Designing an antibody Fv against a bacterial DUF433 domain-containing protein

This site posed a problem of mixed chemistry. Its loops and helices placed charged side chains beside hydrophobic ones and exposed backbone groups, so a binder had to pair charges, cover nonpolar surface and replace the hydrogen bonds of displaced water, all in a small space. All structures and binding effects described here were computed, and none was measured.

Target, the DUF433 domain-containing protein: MRRATSNAYNKLIKLAFEEQKLMFNNSSIISVSPDVMGGTPVFAGTRVPVQTLLDYLKAGESINDFLDGFPTVTREQVIAFLEEAGNNLVSMVA

Starting Fv: VH: QVQLQESGPGLVKPSETLSLTCTVSGGSITEKRSEWGWIRQPPGKGLEWIGSINQALTPSYNPSLKSRVTISVDTSKNQFSLKMNSMTAADTAVYYCARNFHSRYSDDSDETIQLFDYWGQGTLVTVSS VL: QSALTQPPSVSGAPGQRVAISCTGSSANVGAGYGVHWYQQLPRTAPKLLIYGNDKRPSGVPDRFSGSQSGTSASLVITGLQPEDEADYFCQSFDNNLLVDVFGTGTKVTVL

Binder residues carry HC (heavy chain) or LC (light chain), and residues without a label belong to the target. Numbering runs sequentially along each chain and follows no antibody scheme.

In the starting model, CDR-H1 faced Asp68 and Gly69, CDR-H2 covered Phe70 and Pro49, and CDR-H3 lay against Pro71 and Thr72. The light chain met Val36 and the loop from Gly45 to Arg47, whose arginine sat between the chains. Each mutant was compared with the template, the best design up to that point, beginning with the starting Fv.

1. With HC R33N, HC S60L and HC R104T, predicted binding was greatly reduced, and the template was kept. HC Arg33 had formed a salt bridge with Asp68, HC Ser60 had rested against Arg47, and HC Arg104 had hydrogen-bonded to the backbone of Pro71 and Val73. The mutant could not be placed reliably. Shorter, neutral replacements for the arginines and added bulk beside Arg47 were all plausible causes.

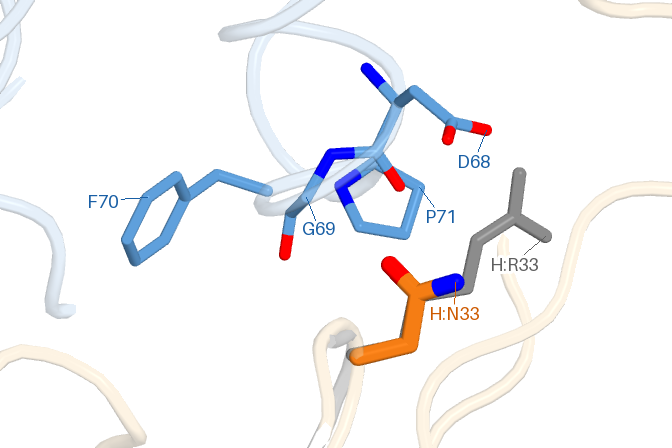
HC R33N is overlaid on the earlier pose near Asp68, Gly69, Phe70 and Pro71, with the old side chain gray, the new one orange and target residues blue. Each close-up shows one of several predicted models, with close polar atoms joined by dashes; the discussion ignores those that don't recur across predictions.

2. HC S60N alone was predicted to destabilize the complex severely and was discarded. The CDR-H2 serine had packed against Arg47, whereas asparagine gave no dependable binding geometry. Asparagine is polar like serine but, like the leucine tried before, larger, which suggested that space here was tight.

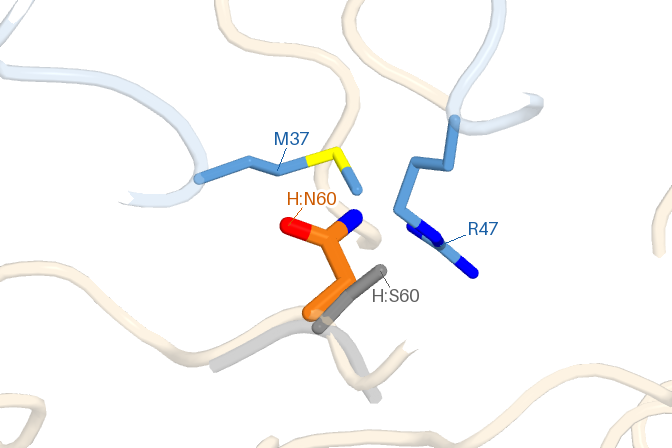
HC S60N is overlaid on the earlier pose beside Met37 and Arg47.

3. Combining LC Y33F, LC L98D and LC D100E sent computed binding far down, leaving the template in place. LC Tyr33 had hydrogen-bonded to the Gly45 backbone, LC Leu98 had covered Val36 and the Gly45 to Arg47 loop, and LC Asp100 had paired with Arg47. No trustworthy pose emerged. The changes removed a hydroxyl, put charge in a nonpolar contact and lengthened an acid, and their effects could not be separated.

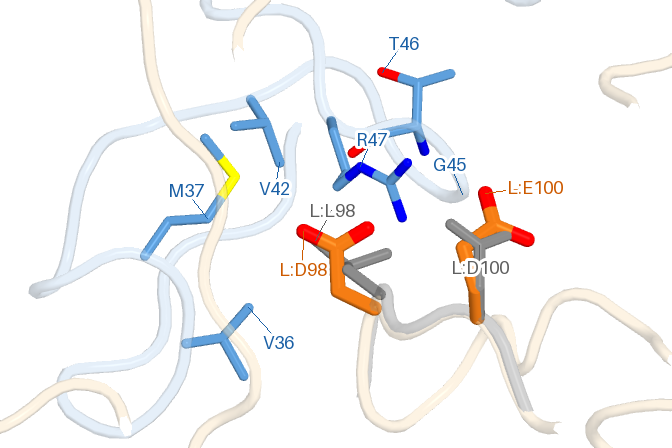
LC L98D and LC D100E are overlaid on the earlier pose near Val36, Gly45, Thr46 and Arg47.

4. LC N95T in CDR-L3 increased predicted affinity, and this mutant became the template. Asparagine had only grazed Gly45, but threonine packed against it, perhaps because its branched side chain suited the exposed backbone of a glycine. LC Tyr33 also gained contact with Thr72 while HC Gln114 lost it, and HC Asp110 no longer sat close to the like charge of Glu76, which may have helped.

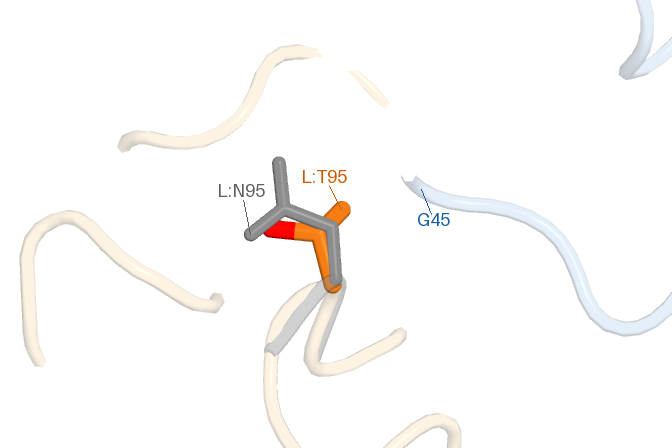
LC N95T is shown beside Gly45, with the old binder overlaid on the new pose.

5. HC N54R in CDR-H2 was predicted to diminish binding sharply and was dropped. Where asparagine had brushed Phe70, arginine packed on it and hydrogen-bonded to the Gly69 backbone. However, HC Gln55 lost those same interactions, and HC Thr58 shifted from Pro49 to Met37. The long side chain apparently displaced its neighbours, at a cost that new contacts, including a salt bridge from HC Lys66 to Asp35, did not repay.

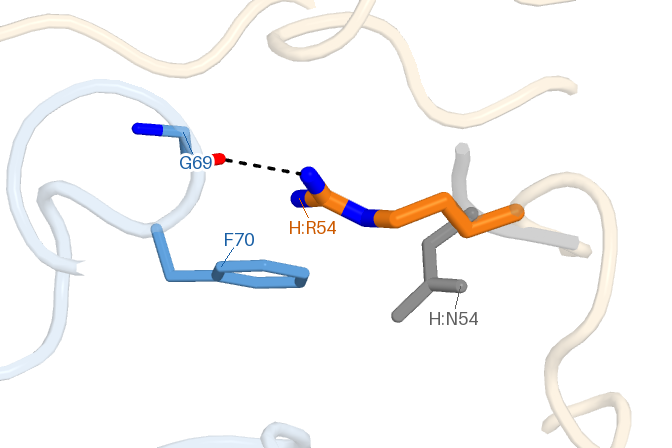
HC N54R is shown with Gly69 and Phe70.

6. Predicted binding was improved by HC H102Q in CDR-H3, which was carried forward. Histidine had packed on Pro71 and Thr72, while glutamine in this model packed only on Thr72. A flexible amide may have fitted more easily than a rigid ring, but the contacts did not explain the gain.

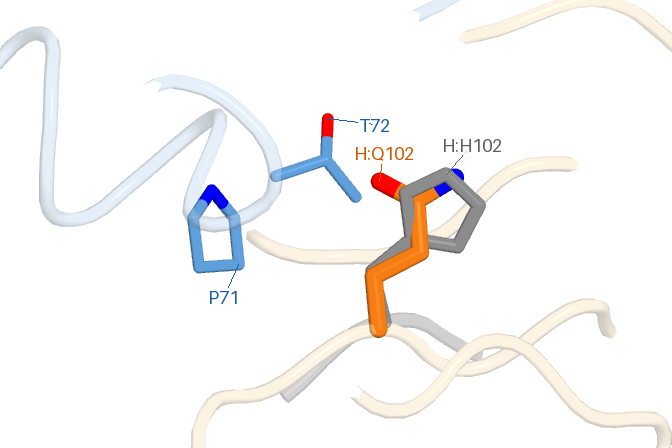
HC H102Q is shown with Pro71 and Thr72.

7. Together, HC P59T, LC F93D and LC T95S caused a large decrease in predicted affinity, so none was kept. HC Pro59 had lain at the edge of Met37, LC Phe93 against Arg47 and LC Thr95 against Gly45. The mutant's placement was uncertain. An aspartate near arginine looks attractive, but here it replaced a broad aromatic packing surface. Losing the proline's rigidity or the threonine's methyl group could also have mattered.

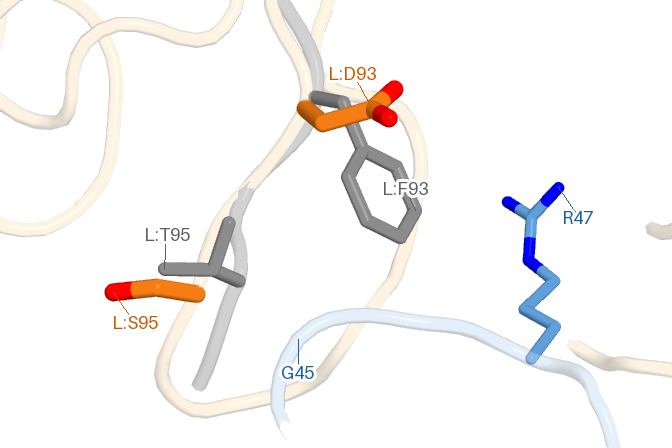
LC F93D and LC T95S are overlaid on the earlier pose near Gly45 and Arg47.

8. For LC L98I, computed binding went down steeply, and leucine stayed. Isoleucine still touched Val36, Gly45 and Arg47, but lost the packing on Thr46 and the backbone hydrogen bond to Arg47. New contacts from HC Lys66 to Pro34 and HC Gln114 to Thr72 did not compensate. Branching nearer the main chain probably disturbed the fit of CDR-L3, so hydrophobicity alone seemed insufficient.

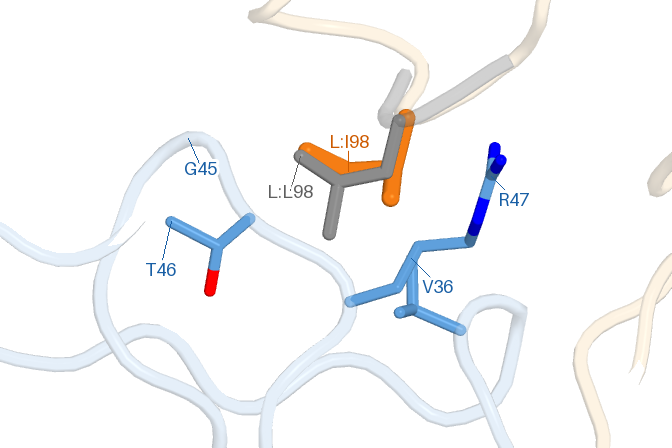
LC L98I is shown with Val36, Gly45, Thr46 and Arg47, with the old binder overlaid on the new pose.

9. HC T58Y in CDR-H2 reduced predicted binding and was not adopted. Threonine had packed on Pro49. Tyrosine kept that contact, reached Met37 and Thr40, and hydrogen-bonded to Thr40. The richer contacts did not account for the loss, although accommodating the large ring may have carried a cost.

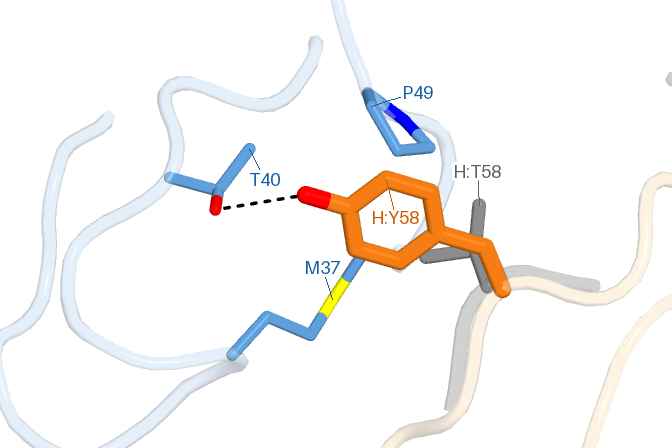
HC T58Y is shown with Met37, Thr40 and Pro49, with the old binder overlaid on the new pose.

10. The CDR-L3 change LC D100H was predicted to destabilize the complex greatly, and the template stood. Aspartate had formed a salt bridge with Arg47, which a bulkier, mostly neutral histidine could not replace, and no credible pose was found. Since glutamate had also appeared here in a poorly scoring combination, length might have mattered as well as charge.

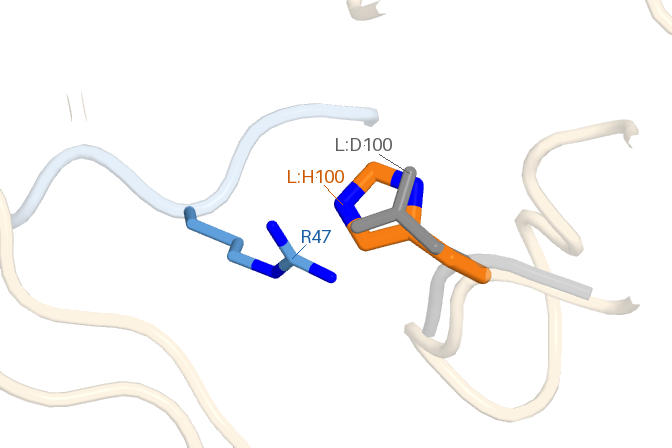
LC D100H is overlaid on the earlier pose beside Arg47.

11. HC K32N in CDR-H1 left predicted binding essentially unchanged and was not retained. In the template's model, lysine packed on Gly69 without the salt bridge to Asp68 seen at the start. Asparagine kept the packing and hydrogen-bonded to Asp68, so a positive charge seemed dispensable here.

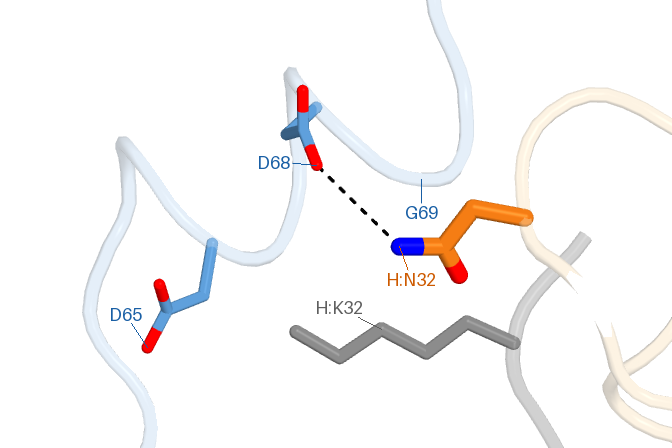
HC K32N is shown with Asp65, Asp68 and Gly69.

12. With HC Q55H, HC Q114M and LC N96I, predicted affinity held about steady, as did the template. HC His55 preserved the glutamine's hydrogen bond to the Gly69 backbone and its packing on Phe70, and also packed on Gly69. HC Met114 settled against Thr72, which the glutamine had only skimmed, while LC Ile96 remained as marginal to Val36 as the asparagine. Existing interactions were largely conserved, which probably explained the tie.

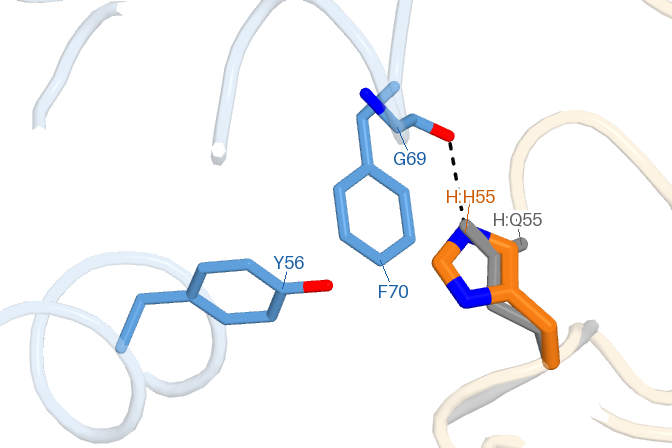
HC Q55H is shown with Tyr56, Gly69 and Phe70.

13. LC L98Q was predicted to diminish binding greatly and was set aside. Leucine's close fit to Val36 and the Gly45 to Arg47 loop gave way to an unresolved pose. Taken with the isoleucine result, this suggested that the position needed both the nonpolar character and the shape of leucine.

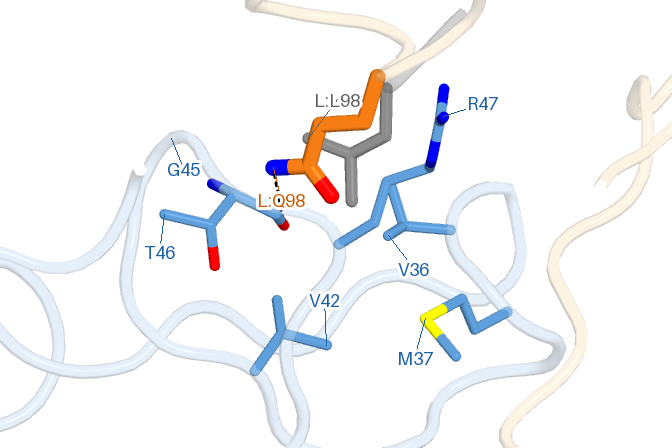
LC L98Q is shown with Val36, Met37, Val42, Gly45, Thr46 and Arg47.

14. Computed binding went down with HC N100A in CDR-H3, so asparagine remained. It had made only glancing contact with Arg47, and alanine made no persistent contact with the target. So small a difference hardly explained the outcome; the amide may have supported the loop or the residues around Arg47.

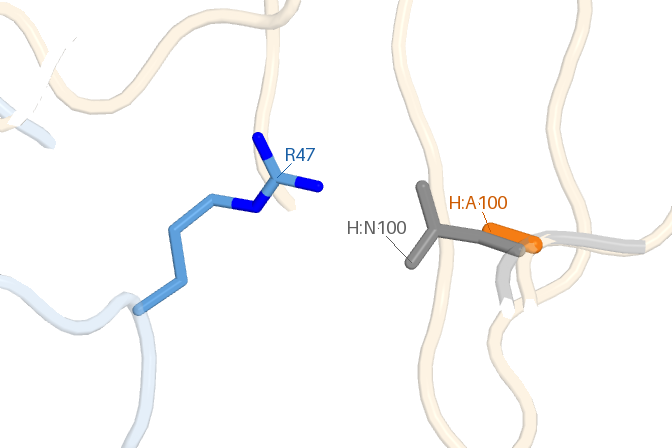
HC N100A is shown with Arg47.

15. HC T112V, LC G32R and LC N96I were together predicted to boost binding, and all entered the template. HC Val112 packed on Thr72, where the threonine had by then been only fringing Pro71 and Thr72. LC Arg32 reached from CDR-L1 to hydrogen-bond with the Thr72 backbone, whereas glycine had made no lasting contact. LC Ile96 again just brushed Val36, and HC Ala56 lost its packing on Phe70. Fuller engagement of Thr72 was a plausible reason, but no single change could be credited.

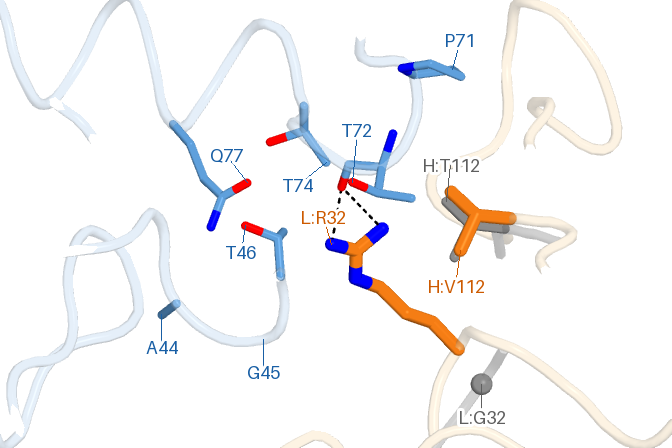
LC G32R and HC T112V are shown near Ala44, Gly45, Thr46, Pro71, Thr72, Thr74 and Gln77.

16. Predicted binding was about unchanged by HC R104K in CDR-H3, and arginine was kept. Lysine retained the packing and backbone hydrogen bond at Pro71 but lost the hydrogen bond to Val73. That bond apparently added little, and either long, basic side chain could serve.

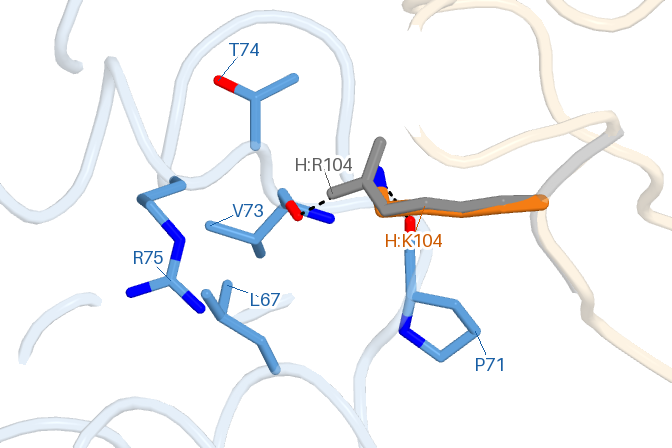
HC R104K is shown with Leu67, Pro71, Val73, Thr74 and Arg75.

17. HC E111D in CDR-H3 made no appreciable difference to predicted affinity and was not carried forward. Neither acid held a contact with the target, although neighbouring HC Asp110 now packed on Thr74. Shortening a side chain outside the interface while keeping its charge evidently mattered little.

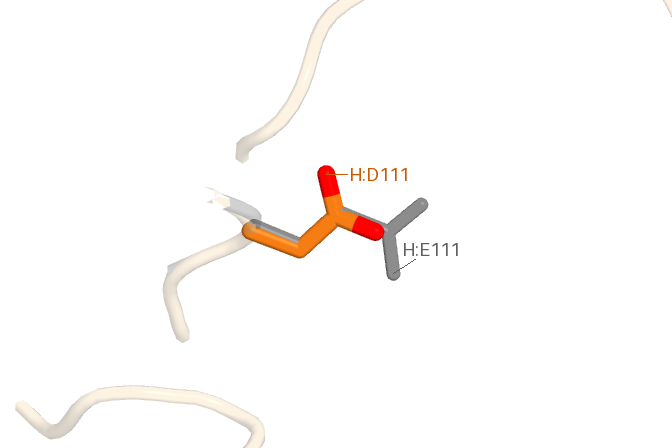
HC E111D is shown with no target residue near enough to be drawn.

18. Computed binding stayed roughly level with HC N54D, HC R104K and LC P57A, so the template remained. HC Asp54 only grazed Phe70, as asparagine had, and LC position 57 in CDR-L2 stayed clear of the target. HC Lys104 kept just a faint contact with Pro71 and lost the arginine's backbone hydrogen bonds, again suggesting that these were not essential. The contrast with HC N54R suggested that HC position 54 tolerated a short acid better than a long base.

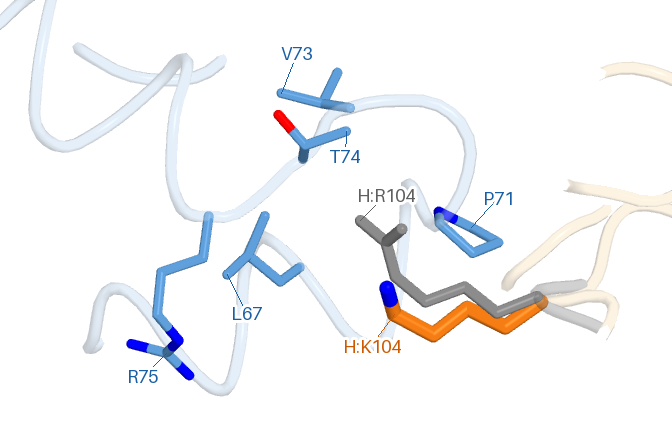
HC R104K, from the combined mutant, is shown with Leu67, Pro71, Val73, Thr74 and Arg75.

The best design overall was mutant 15, carrying HC H102Q, HC T112V, LC G32R, LC N95T and LC N96I. Its predicted binding was greatly improved over the start, and its interface was modelled with confidence.

Final Fv: VH: QVQLQESGPGLVKPSETLSLTCTVSGGSITEKRSEWGWIRQPPGKGLEWIGSINQALTPSYNPSLKSRVTISVDTSKNQFSLKMNSMTAADTAVYYCARNFQSRYSDDSDEVIQLFDYWGQGTLVTVSS VL: QSALTQPPSVSGAPGQRVAISCTGSSANVGARYGVHWYQQLPRTAPKLLIYGNDKRPSGVPDRFSGSQSGTSASLVITGLQPEDEADYFCQSFDTILLVDVFGTGTKVTVL

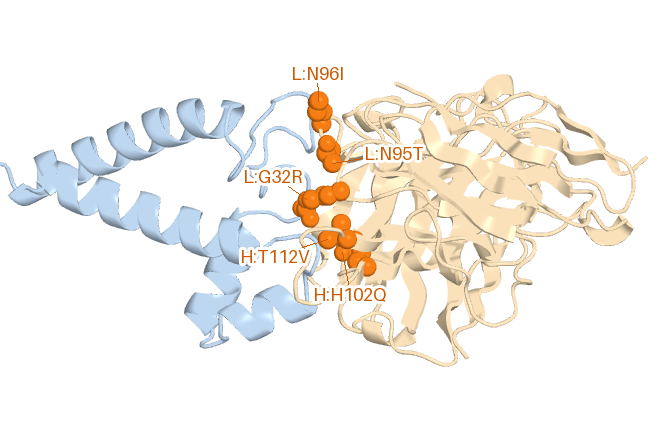
The final complex is shown with the target pale blue, the binder pale orange and side chains that differ from the start as orange spheres.

The predictions favored, above all, a close-fitting enclosure for Arg47. HC Glu35 and LC Asp100 supplied negative charge, HC Trp49 and LC Phe93 supplied aromatic surface, and HC position 60 did best as a small serine. LC position 98 called for leucine against Val36 and the adjoining loop, with threonine at LC 95 and the hydrogen bond of LC Tyr33 engaging Gly45.

Along Asp68 to Thr72, the favored design paired HC Arg33 with Asp68 and offered a hydrogen-bonding side chain at HC 55 to Gly69. It placed glutamine at HC 102 and arginine, or comparably lysine, at HC 104 near Pro71, and met Thr72 with HC Val112 and LC Arg32, which were tested only together. The predictions argued against extra bulk at HC 54, 58 or 60, trimming HC Asn100 to alanine, replacing LC Leu98 even with its isomer, and removing the charge of LC Asp100.